Nanobody mutations against a Propionivibrio GNAT acetyltransferase domain

The most distinctive residue at this site is a strand valine that offers a binder both a hydrophobic side chain and a backbone to hydrogen-bond with. It belongs to the target, an acetyltransferase (GNAT) domain-containing protein from Propionivibrio. All structures and outcomes here are model predictions, and none has been checked by experiment.

Target sequence: MSSPEEIHYSVSARLDAEELGQLLAAAAGSAYTEAMLTRLIEGSTAYVTARAGDRLVGFGRLLSDGAVTAYINNMAVSPDHQDRGIGGRLLDLLVETAGEVKSIYLYTDTADAFYLRHDFRPSEKRLYVRRRDDTSSIDAPQS

Starting nanobody: QVQLQESGGGLVQAGGSLRLSCAASGNISSFGVMGWYRQAPGKEREFVAAIFRSGTTLYADSVKGRFTISRDNAKNTVYLQMNSLKPEDTAVYYCASIGSQYWGQGTQVTVSS

Predicted complex (target, then binder):
Amino acid sequence: MSSPEEIHYSVSARLDAEELGQLLAAAAGSAYTEAMLTRLIEGSTAYVTARAGDRLVGFGRLLSDGAVTAYINNMAVSPDHQDRGIGGRLLDLLVETAGEVKSIYLYTDTADAFYLRHDFRPSEKRLYVRRRDDTSSIDAPQS
Amino acid sequence: QVQLQESGGGLVQAGGSLRLSCAASGNISSFGVMGWYRQAPGKEREFVAAIFRSGTTLYADSVKGRFTISRDNAKNTVYLQMNSLKPEDTAVYYCASIGSQYWGQGTQVTVSS
């Protein structure tokens, strides 16, 4: 690791839909409209951002009732900033943000080793999904 | 129900200091993260600082080095020590339990030049 860049983390700080959309497209191939991104930002219980200078290089969000169930989604790190511990720091901050909630859920199709290292385990229960529009990608955005 | 109450705001000259307090009616040790946000007239609320149960702290770039967040679990209170205050720090400051979405009523900080 040769970059001298300092990474700055914030919790639920101001966040532009456009810059989030660019990060999610680059990191996860996600194609959200600006309206969806605005609603995603406003509707999250909390989210954590990682920035190199002003540039958004990492993101993850939390939906939580504060007691029983929390859900982490849209974990993303910019491709040119991967393997620098940013994803792990985002996840740790989100887990801490969830507090004493009984269970934290997520799903992933490509990042099993990462989540296993952070004390997540596969569930034996099946995930069921209902999609509003089957012309969209079946692969929902997930980090 | 948890209630958060800020105090310690006021009028101060540029270069001065203030210490904000956030007293909680519930047990703040169960909250994952407590934070301070601020909102100047006509602007959106912005992140200032956060402190996690682990002791980890985060700061906005605009306040790093000048502001310090801390907590006292025995007093159920979170603090924001604000040094080297500037007129651009003028805002209503809010305390929050971010993961549980409890917010205080806010305390006004005014920094005169």

Numbering is sequential along each chain, with no antibody scheme. The valine is target Val11, and beside its strand lies a helix carrying Leu93, Glu96 and Thr97, followed by a loop with Glu100. The nanobody's framework lies along the strand, while CDR2 reaches the helix and loop. Mutations are always in the binder, and each mutant is built on the running best and compared with it.

1. Phe52 to Arg in CDR2 with Ile98 to Leu in CDR3 is likely to be very detrimental to binding, relative to the starting design. Phe52 rests against target Val11, Leu93 and Glu96, and Ile98 against Val11, but the mutant cannot be placed reliably on the target. A charge is plausibly a poor substitute for a ring on this largely hydrophobic patch, although the leucine may contribute too.

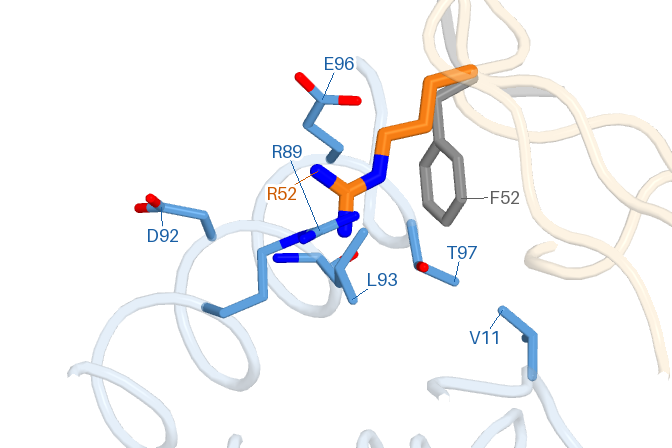
Phe52 to Arg, laid onto the earlier pose near target Val11, Leu93 and Glu96, with the old side chain gray, the new one orange and target residues blue. Only one of the repeated predictions is pictured each time, with dashes for its possible hydrogen bonds; the description keeps to bonds found in a majority of the models.

2. From what the model says, Ser100 to Pro in CDR3 likely enhances binding. The serine has no lasting contact, while the proline grazes target Gly66. Binder Ile98 also shifts from target Val11 to Ala46 and Thr97, and binder Gln101 loosens its hold on target Thr45. Proline restricts the backbone, so it may help mainly by shaping the loop. This becomes the running best.

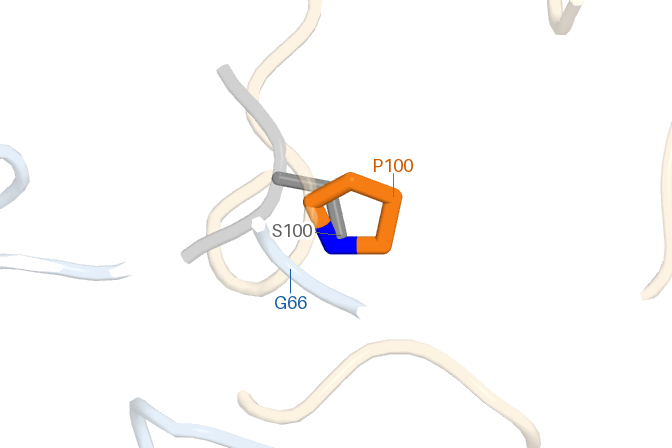
Ser100 to Pro beside target Gly66.

3. With Phe52 to Tyr and Leu58 to Arg in place, the binder appears in the model to fall far short of the running best. These CDR2 residues cover the hydrophobic patch, Phe52 on target Val11 and Leu93, and Leu58 now on target Tyr9 and Ser10. No dependable pose emerges once they change. Both replacements add polar groups, which could be costly to bury there.

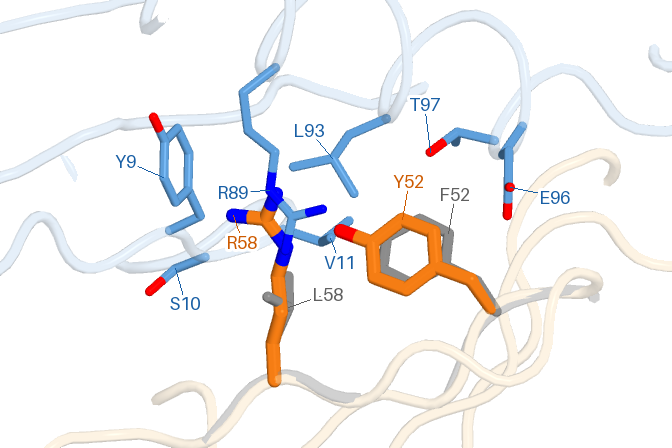
Phe52 to Tyr and Leu58 to Arg, laid onto the earlier pose near target Tyr9, Val11 and Leu93.

4. Predicted affinity after Ser54 to Tyr and Thr56 to Asp, both in CDR2, stands far below that of the running best. Ser54 hydrogen-bonds to target Glu96 and Thr56 brushes target Arg89, whereas the mutant's position is uncertain. Aspartate near arginine looks attractive on paper, but tyrosine may be too long to reproduce the serine's bond.

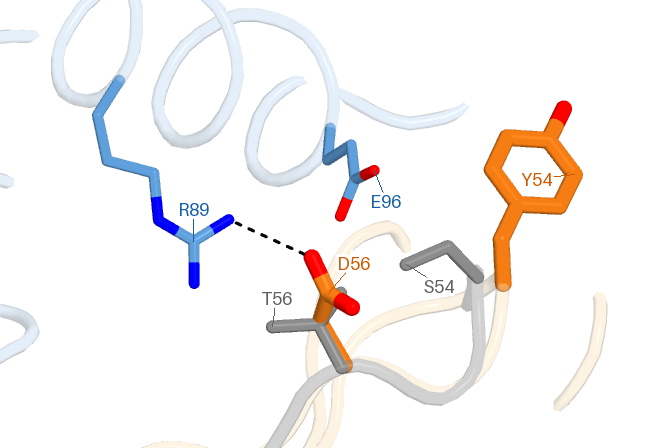
Ser54 to Tyr and Thr56 to Asp near target Arg89 and Glu96.

5. Introduce Leu58 to Tyr with Gln101 to Leu in CDR3, and what you get is a steep decline in predicted binding. Leu58 sits against target Tyr9 and Ser10, while Gln101 only skims target Thr45. The model finds no convincing arrangement for the mutant. Crowding by the larger ring at 58 is one possibility, but the two mutations cannot be separated.

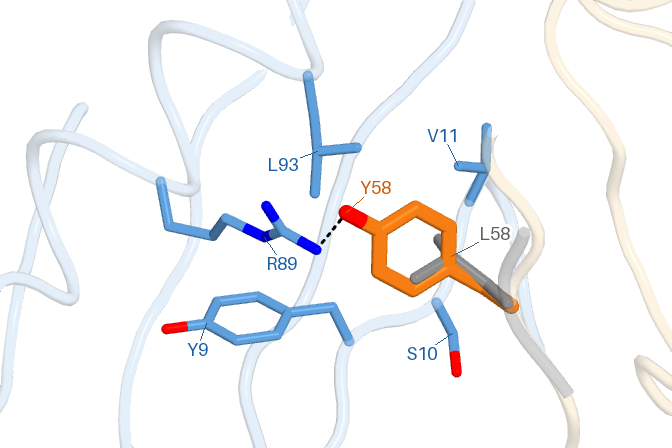
Leu58 to Tyr near target Tyr9, Ser10 and Leu93.

6. Computed affinity following Ser30 to Arg in CDR1 and Pro100 to Ala turns out lower. Where the serine grazes target Glu100, the arginine lies against it and forms a backbone-to-backbone hydrogen bond. However, the alanine loses the proline's touch on target Gly66, and binder Ile98 leaves target Ala46 and Thr97. That fits the idea that proline holds CDR3 in a useful shape.

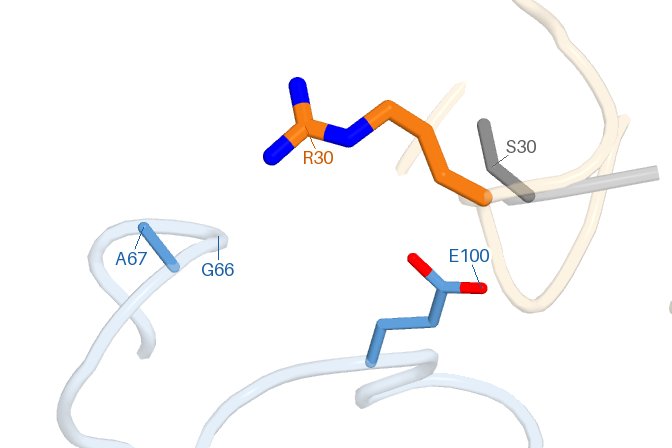
Ser30 to Arg, with target Gly66, Ala67 and Glu100.

7. Phe52 to Trp with Gly99 to Asp in CDR3 is predicted to be detrimental to binding, relative to the running best. Tryptophan keeps the contacts with target Val11, Leu93 and Glu96 and adds a hydrogen bond to Thr97. Aspartate trades the glycine's light contacts around target Thr97 for Thr45 and a hydrogen bond to Ser64. These contacts don't explain the decline, though stripping water from a carboxylate could cost more than its bond returns.

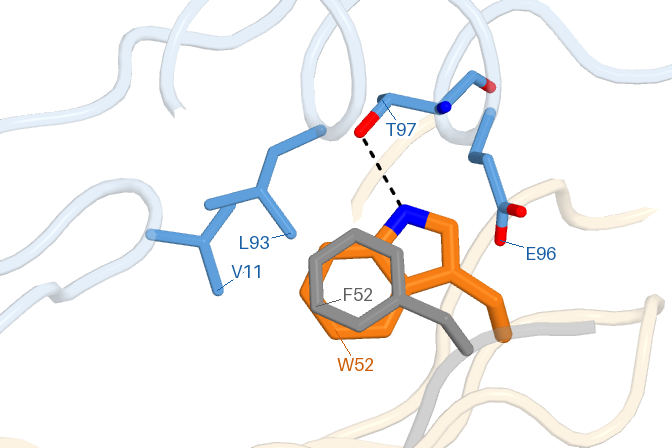
Phe52 to Trp against target Val11, Leu93, Glu96 and Thr97.

8. According to the model, Ser30 to Leu with Ser54 to Val likely diminishes binding severely. Leu30 merely brushes target Glu100, as the serine does. Val54 still touches target Glu96 but has no hydroxyl to bond with it. Binder Phe52 gains target Thr97, and binder Leu58 loses target Ser10. My main suspect is the nonpolar group placed against a carboxylate that has lost its partner.

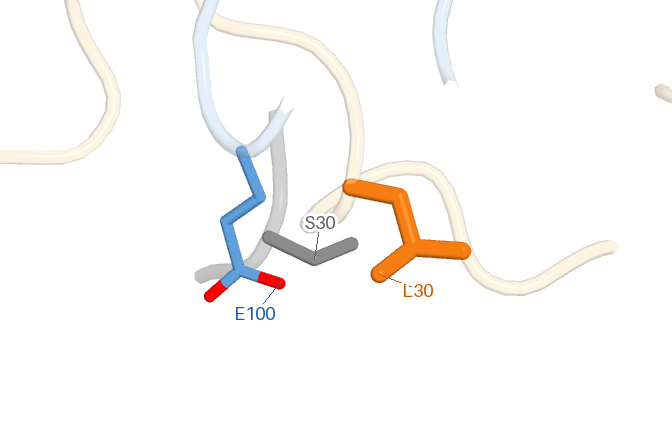
Ser30 to Leu beside target Glu100.

9. With Phe52 to Arg and Leu58 to Lys in place, the binder is expected to underperform the running best badly. The original side chains cover target Tyr9, Val11 and Leu93 between them, and the mutant has no trustworthy pose. Target Glu96 is nearby, but its charge apparently cannot make up for putting cations on this patch.

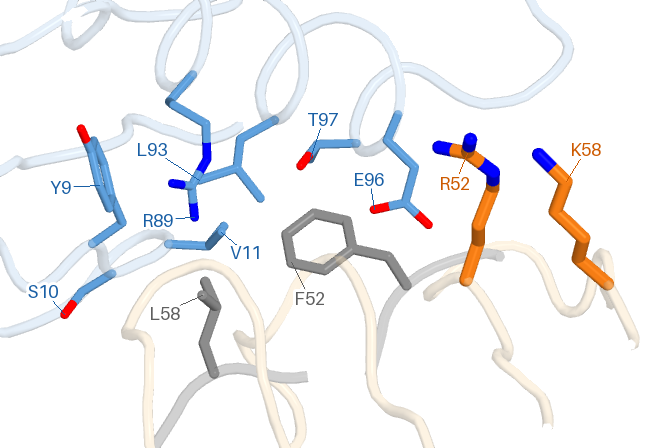
Phe52 to Arg and Leu58 to Lys near target Tyr9, Val11, Leu93 and Glu96.

10. Modelled affinity after Ser30 to Arg alone stands about level with that of the running best, which stays as it is. The serine grazes target Glu100, and the arginine only grazes target Gly99 and Glu100, with no salt bridge. This also suggests that removing the proline causes the decline in mutant 6.

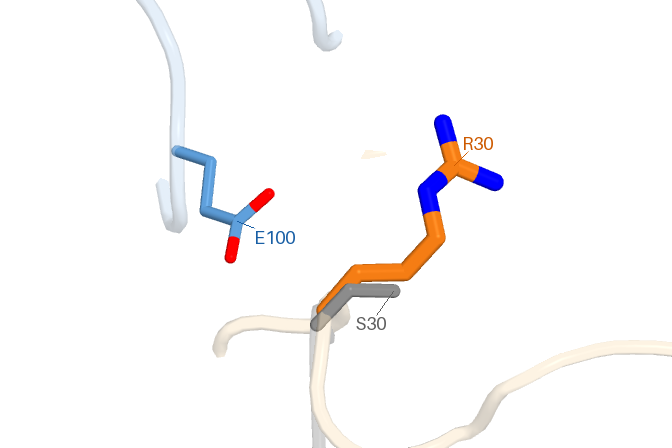
Ser30 to Arg near target Glu100.

11. Introduce Phe52 to Ser and Ser54 to Lys, and the prediction is a sharp decline in binding. The ring covering target Val11 and Leu93 disappears along with the hydroxyl bonded to target Glu96, and the model cannot settle on a complex. Lysine could pair with glutamate in principle, but serine probably leaves the hydrophobic patch bare.

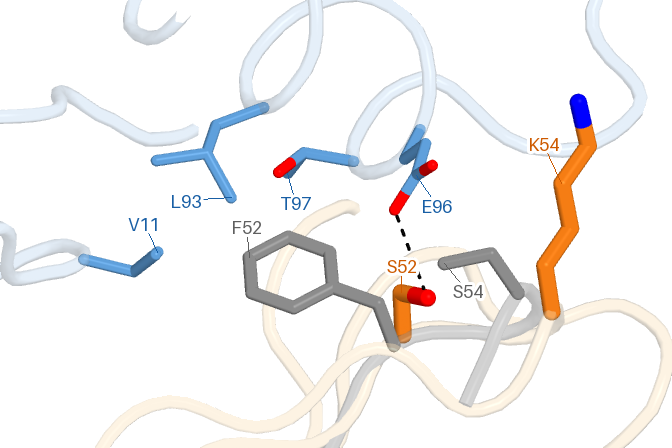
Phe52 to Ser and Ser54 to Lys near target Val11, Leu93 and Glu96.

12. Predicted affinity following Gly32 to Val in CDR1 and Thr56 to Ala turns out much lower. Binder Gly32 lies lightly against target Glu96, Thr97 and Gly99, and Thr56 skims target Arg89. The mutant gives no reliable pose. With the binder backbone so near the end of the helix, there may be no room for a branched side chain at 32.

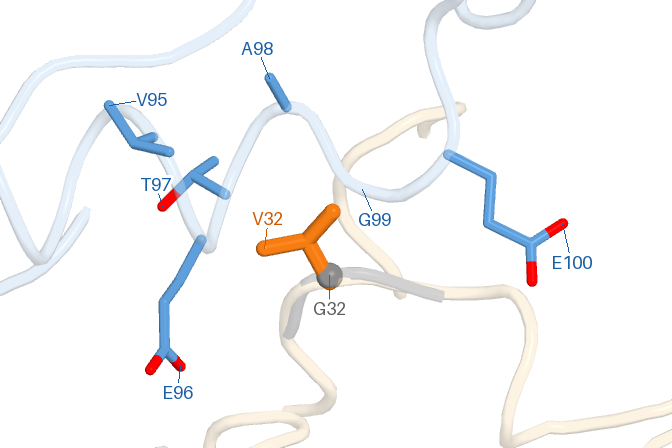
Gly32 to Val, laid onto the earlier pose beside target residues Val95 to Glu100.

13. Ser30 to Gln with Leu58 to Asp is likely, in the model, to be highly detrimental to binding. Ser30 has only a glancing contact with target Glu100, while Leu58 nestles against target Tyr9 and Ser10. The mutant's placement is unresolved. Since position 30 tolerates arginine, swapping a hydrophobic contact for a short carboxylate at 58 seems the likelier cause.

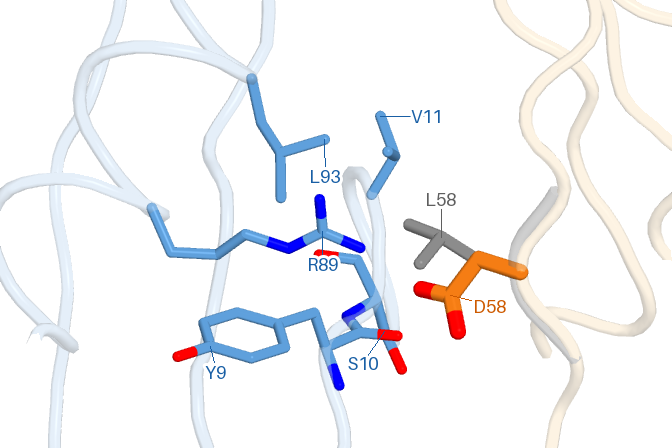
Leu58 to Asp, laid onto the earlier pose near target Tyr9, Ser10 and Leu93.

14. From what the model says, Gly32 to Glu with Ile98 to Leu likely weakens binding greatly. The glutamate presses on target Gly99 and brings its negative charge close to target Glu100. Leu98 contacts target Val11 in place of Ala46 and Thr97, while binder Gln101 gains hydrogen bonds to the backbone of target Ser44 and Thr45. Charge repulsion, the rearranged CDR3 or both could outweigh those bonds.

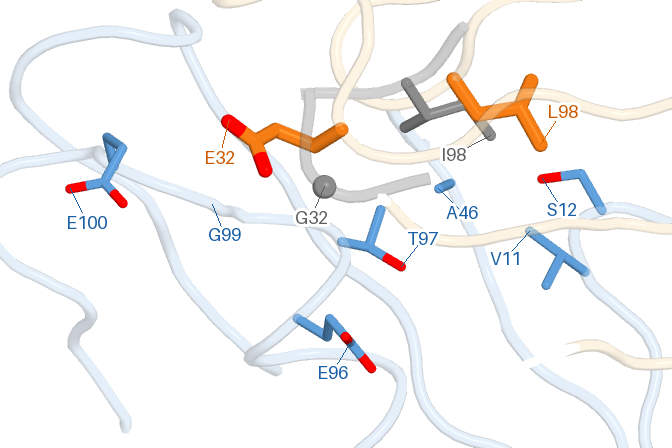
Gly32 to Glu and Ile98 to Leu, with target Val11, Ala46, Thr97, Gly99 and Glu100.

15. With Ser30 to Arg and Ala50 to Val in CDR2, the binder is predicted to outbind the running best. Arg30 makes fuller contact with target Glu100, and Val50 reaches target Val11, which the alanine does not steadily touch. Binder Leu58 loses target Ser10, and binder Lys64 loses its salt bridge to target Glu6. Because Arg30 alone is about neutral, the gain probably comes from valine filling space beside Val11. Both mutations carry forward.

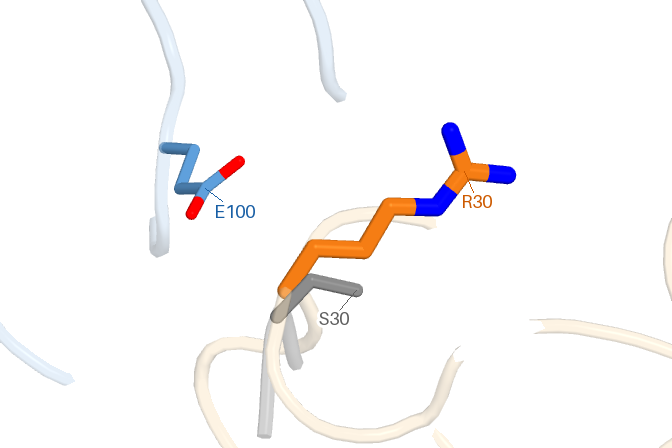
Ser30 to Arg against target Glu100.

16. Computed affinity after Val33 to Ala in CDR1 and Gly99 to Ala stands above that of the running best. Position 33 eases off target Thr97, keeping light contact with it and Glu96, while Ala99 settles onto Thr97. The binder's Lys64 regains its salt bridge to target Glu6, though its Phe52 loses target Val11 and its Ile98 loses target Ala46. Trimming one side chain while growing another may fit the helix better, and the pair carries forward.

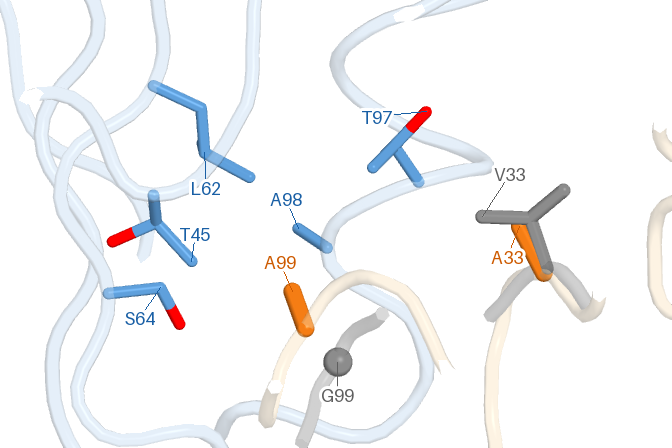
Val33 to Ala and Gly99 to Ala, with target Thr45, Leu62, Ser64, Thr97 and Ala98.

17. Introduce Ile98 to Gly and Pro100 to Arg, and the model gives a large drop in binding. Gly98 keeps only faint contacts, and both it and binder Ala99 lose their grip on target Thr97. Where the proline rests on target Gly66, the arginine reaches target Ser12 and hydrogen-bonds to the backbone of Ser44 and Thr45. Those bonds apparently cannot repay lost packing and a presumably floppier loop.

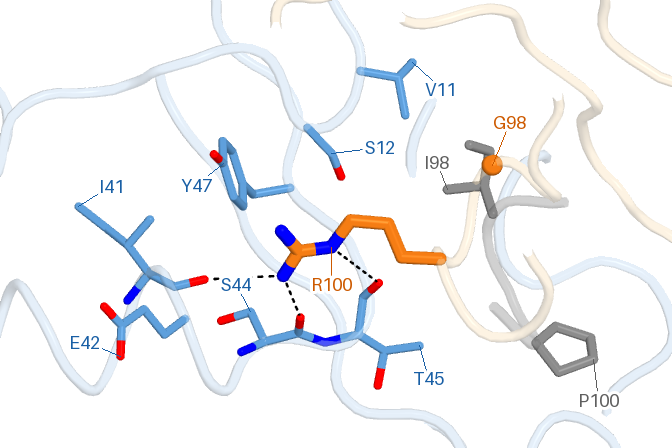
Ile98 to Gly and Pro100 to Arg, with the old binder laid onto the new pose near target Ser12, Ser44 and Thr45.

18. Predicted affinity following Arg30 to Lys and Thr56 to Pro turns out lower. Lysine keeps the charge but loses the arginine's contact with target Glu100. Proline gives up the threonine's light contacts with target Arg89 and Glu96, and the salt bridge from binder Lys64 to target Glu6 disappears. The proline may distort CDR2, but neither mutation is tested alone.

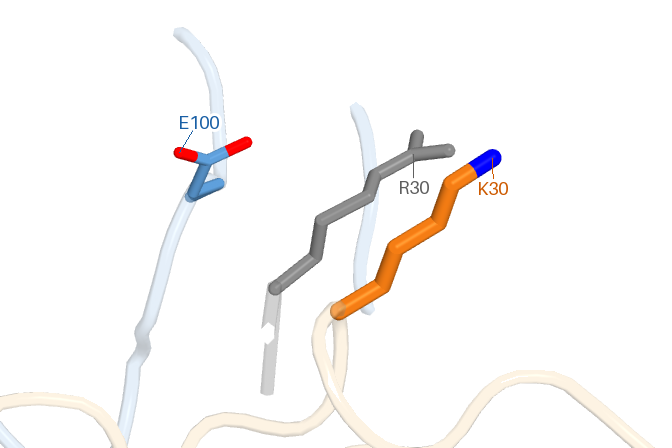
Arg30 to Lys near target Glu100.

The best design overall is mutant 16, which carries Ser30 to Arg, Val33 to Ala, Ala50 to Val, Gly99 to Ala and Ser100 to Pro. It is predicted to bind far better than the start, with a confidently modelled interface.

Final nanobody: QVQLQESGGGLVQAGGSLRLSCAASGNISRFGAMGWYRQAPGKEREFVAVIFRSGTTLYADSVKGRFTISRDNAKNTVYLQMNSLKPEDTAVYYCASIAPQYWGQGTQVTVSS

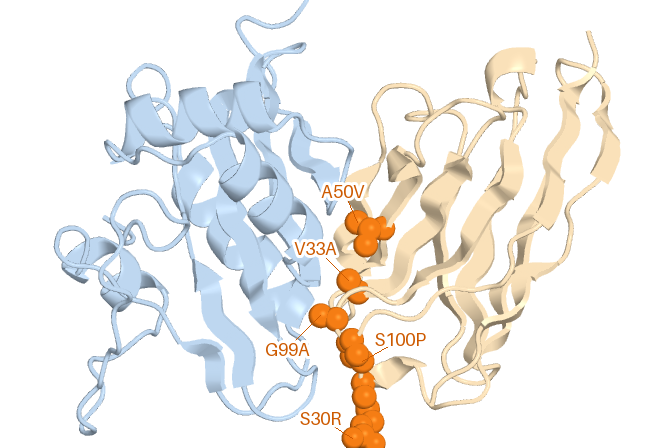
The whole final complex, with the target pale blue, the binder pale orange and side chains that differ from the start as orange spheres.

So what does this target want? The predictions favor hydrophobic cover over its strand and helix: binder Phe47 and Val50 on target Val11, Phe52 on Leu93 and Thr97, and Leu58 on Tyr9 and Leu93. In CDR3 they favor Ile98 and Ala99 against target Thr97, with Pro100 beside target Gly66, and in CDR1 small residues at 32 and 33.

Polar partners complete the modelled interface. Binder Ser54 hydrogen-bonds to target Glu96, Tyr37 to the Val11 backbone and Asp61 to His8, while Arg53 and Lys64 form salt bridges with target Glu100 and Glu6. Of these, only Ser54 is varied here. Binder Arg30 also touches target Glu100, but seems to add little alone.

The predictions argue against charged or polar replacements at binder positions 52 and 58, against losing the serine at 54 or the proline at 100, and against bulk or negative charge at 32. Most of these warnings come from paired mutations, so blame on any one residue is an inference. New hydrogen bonds appear in several mutants predicted to be weaker, while the modelled gains come with small nonpolar side chains that seem to improve the fit.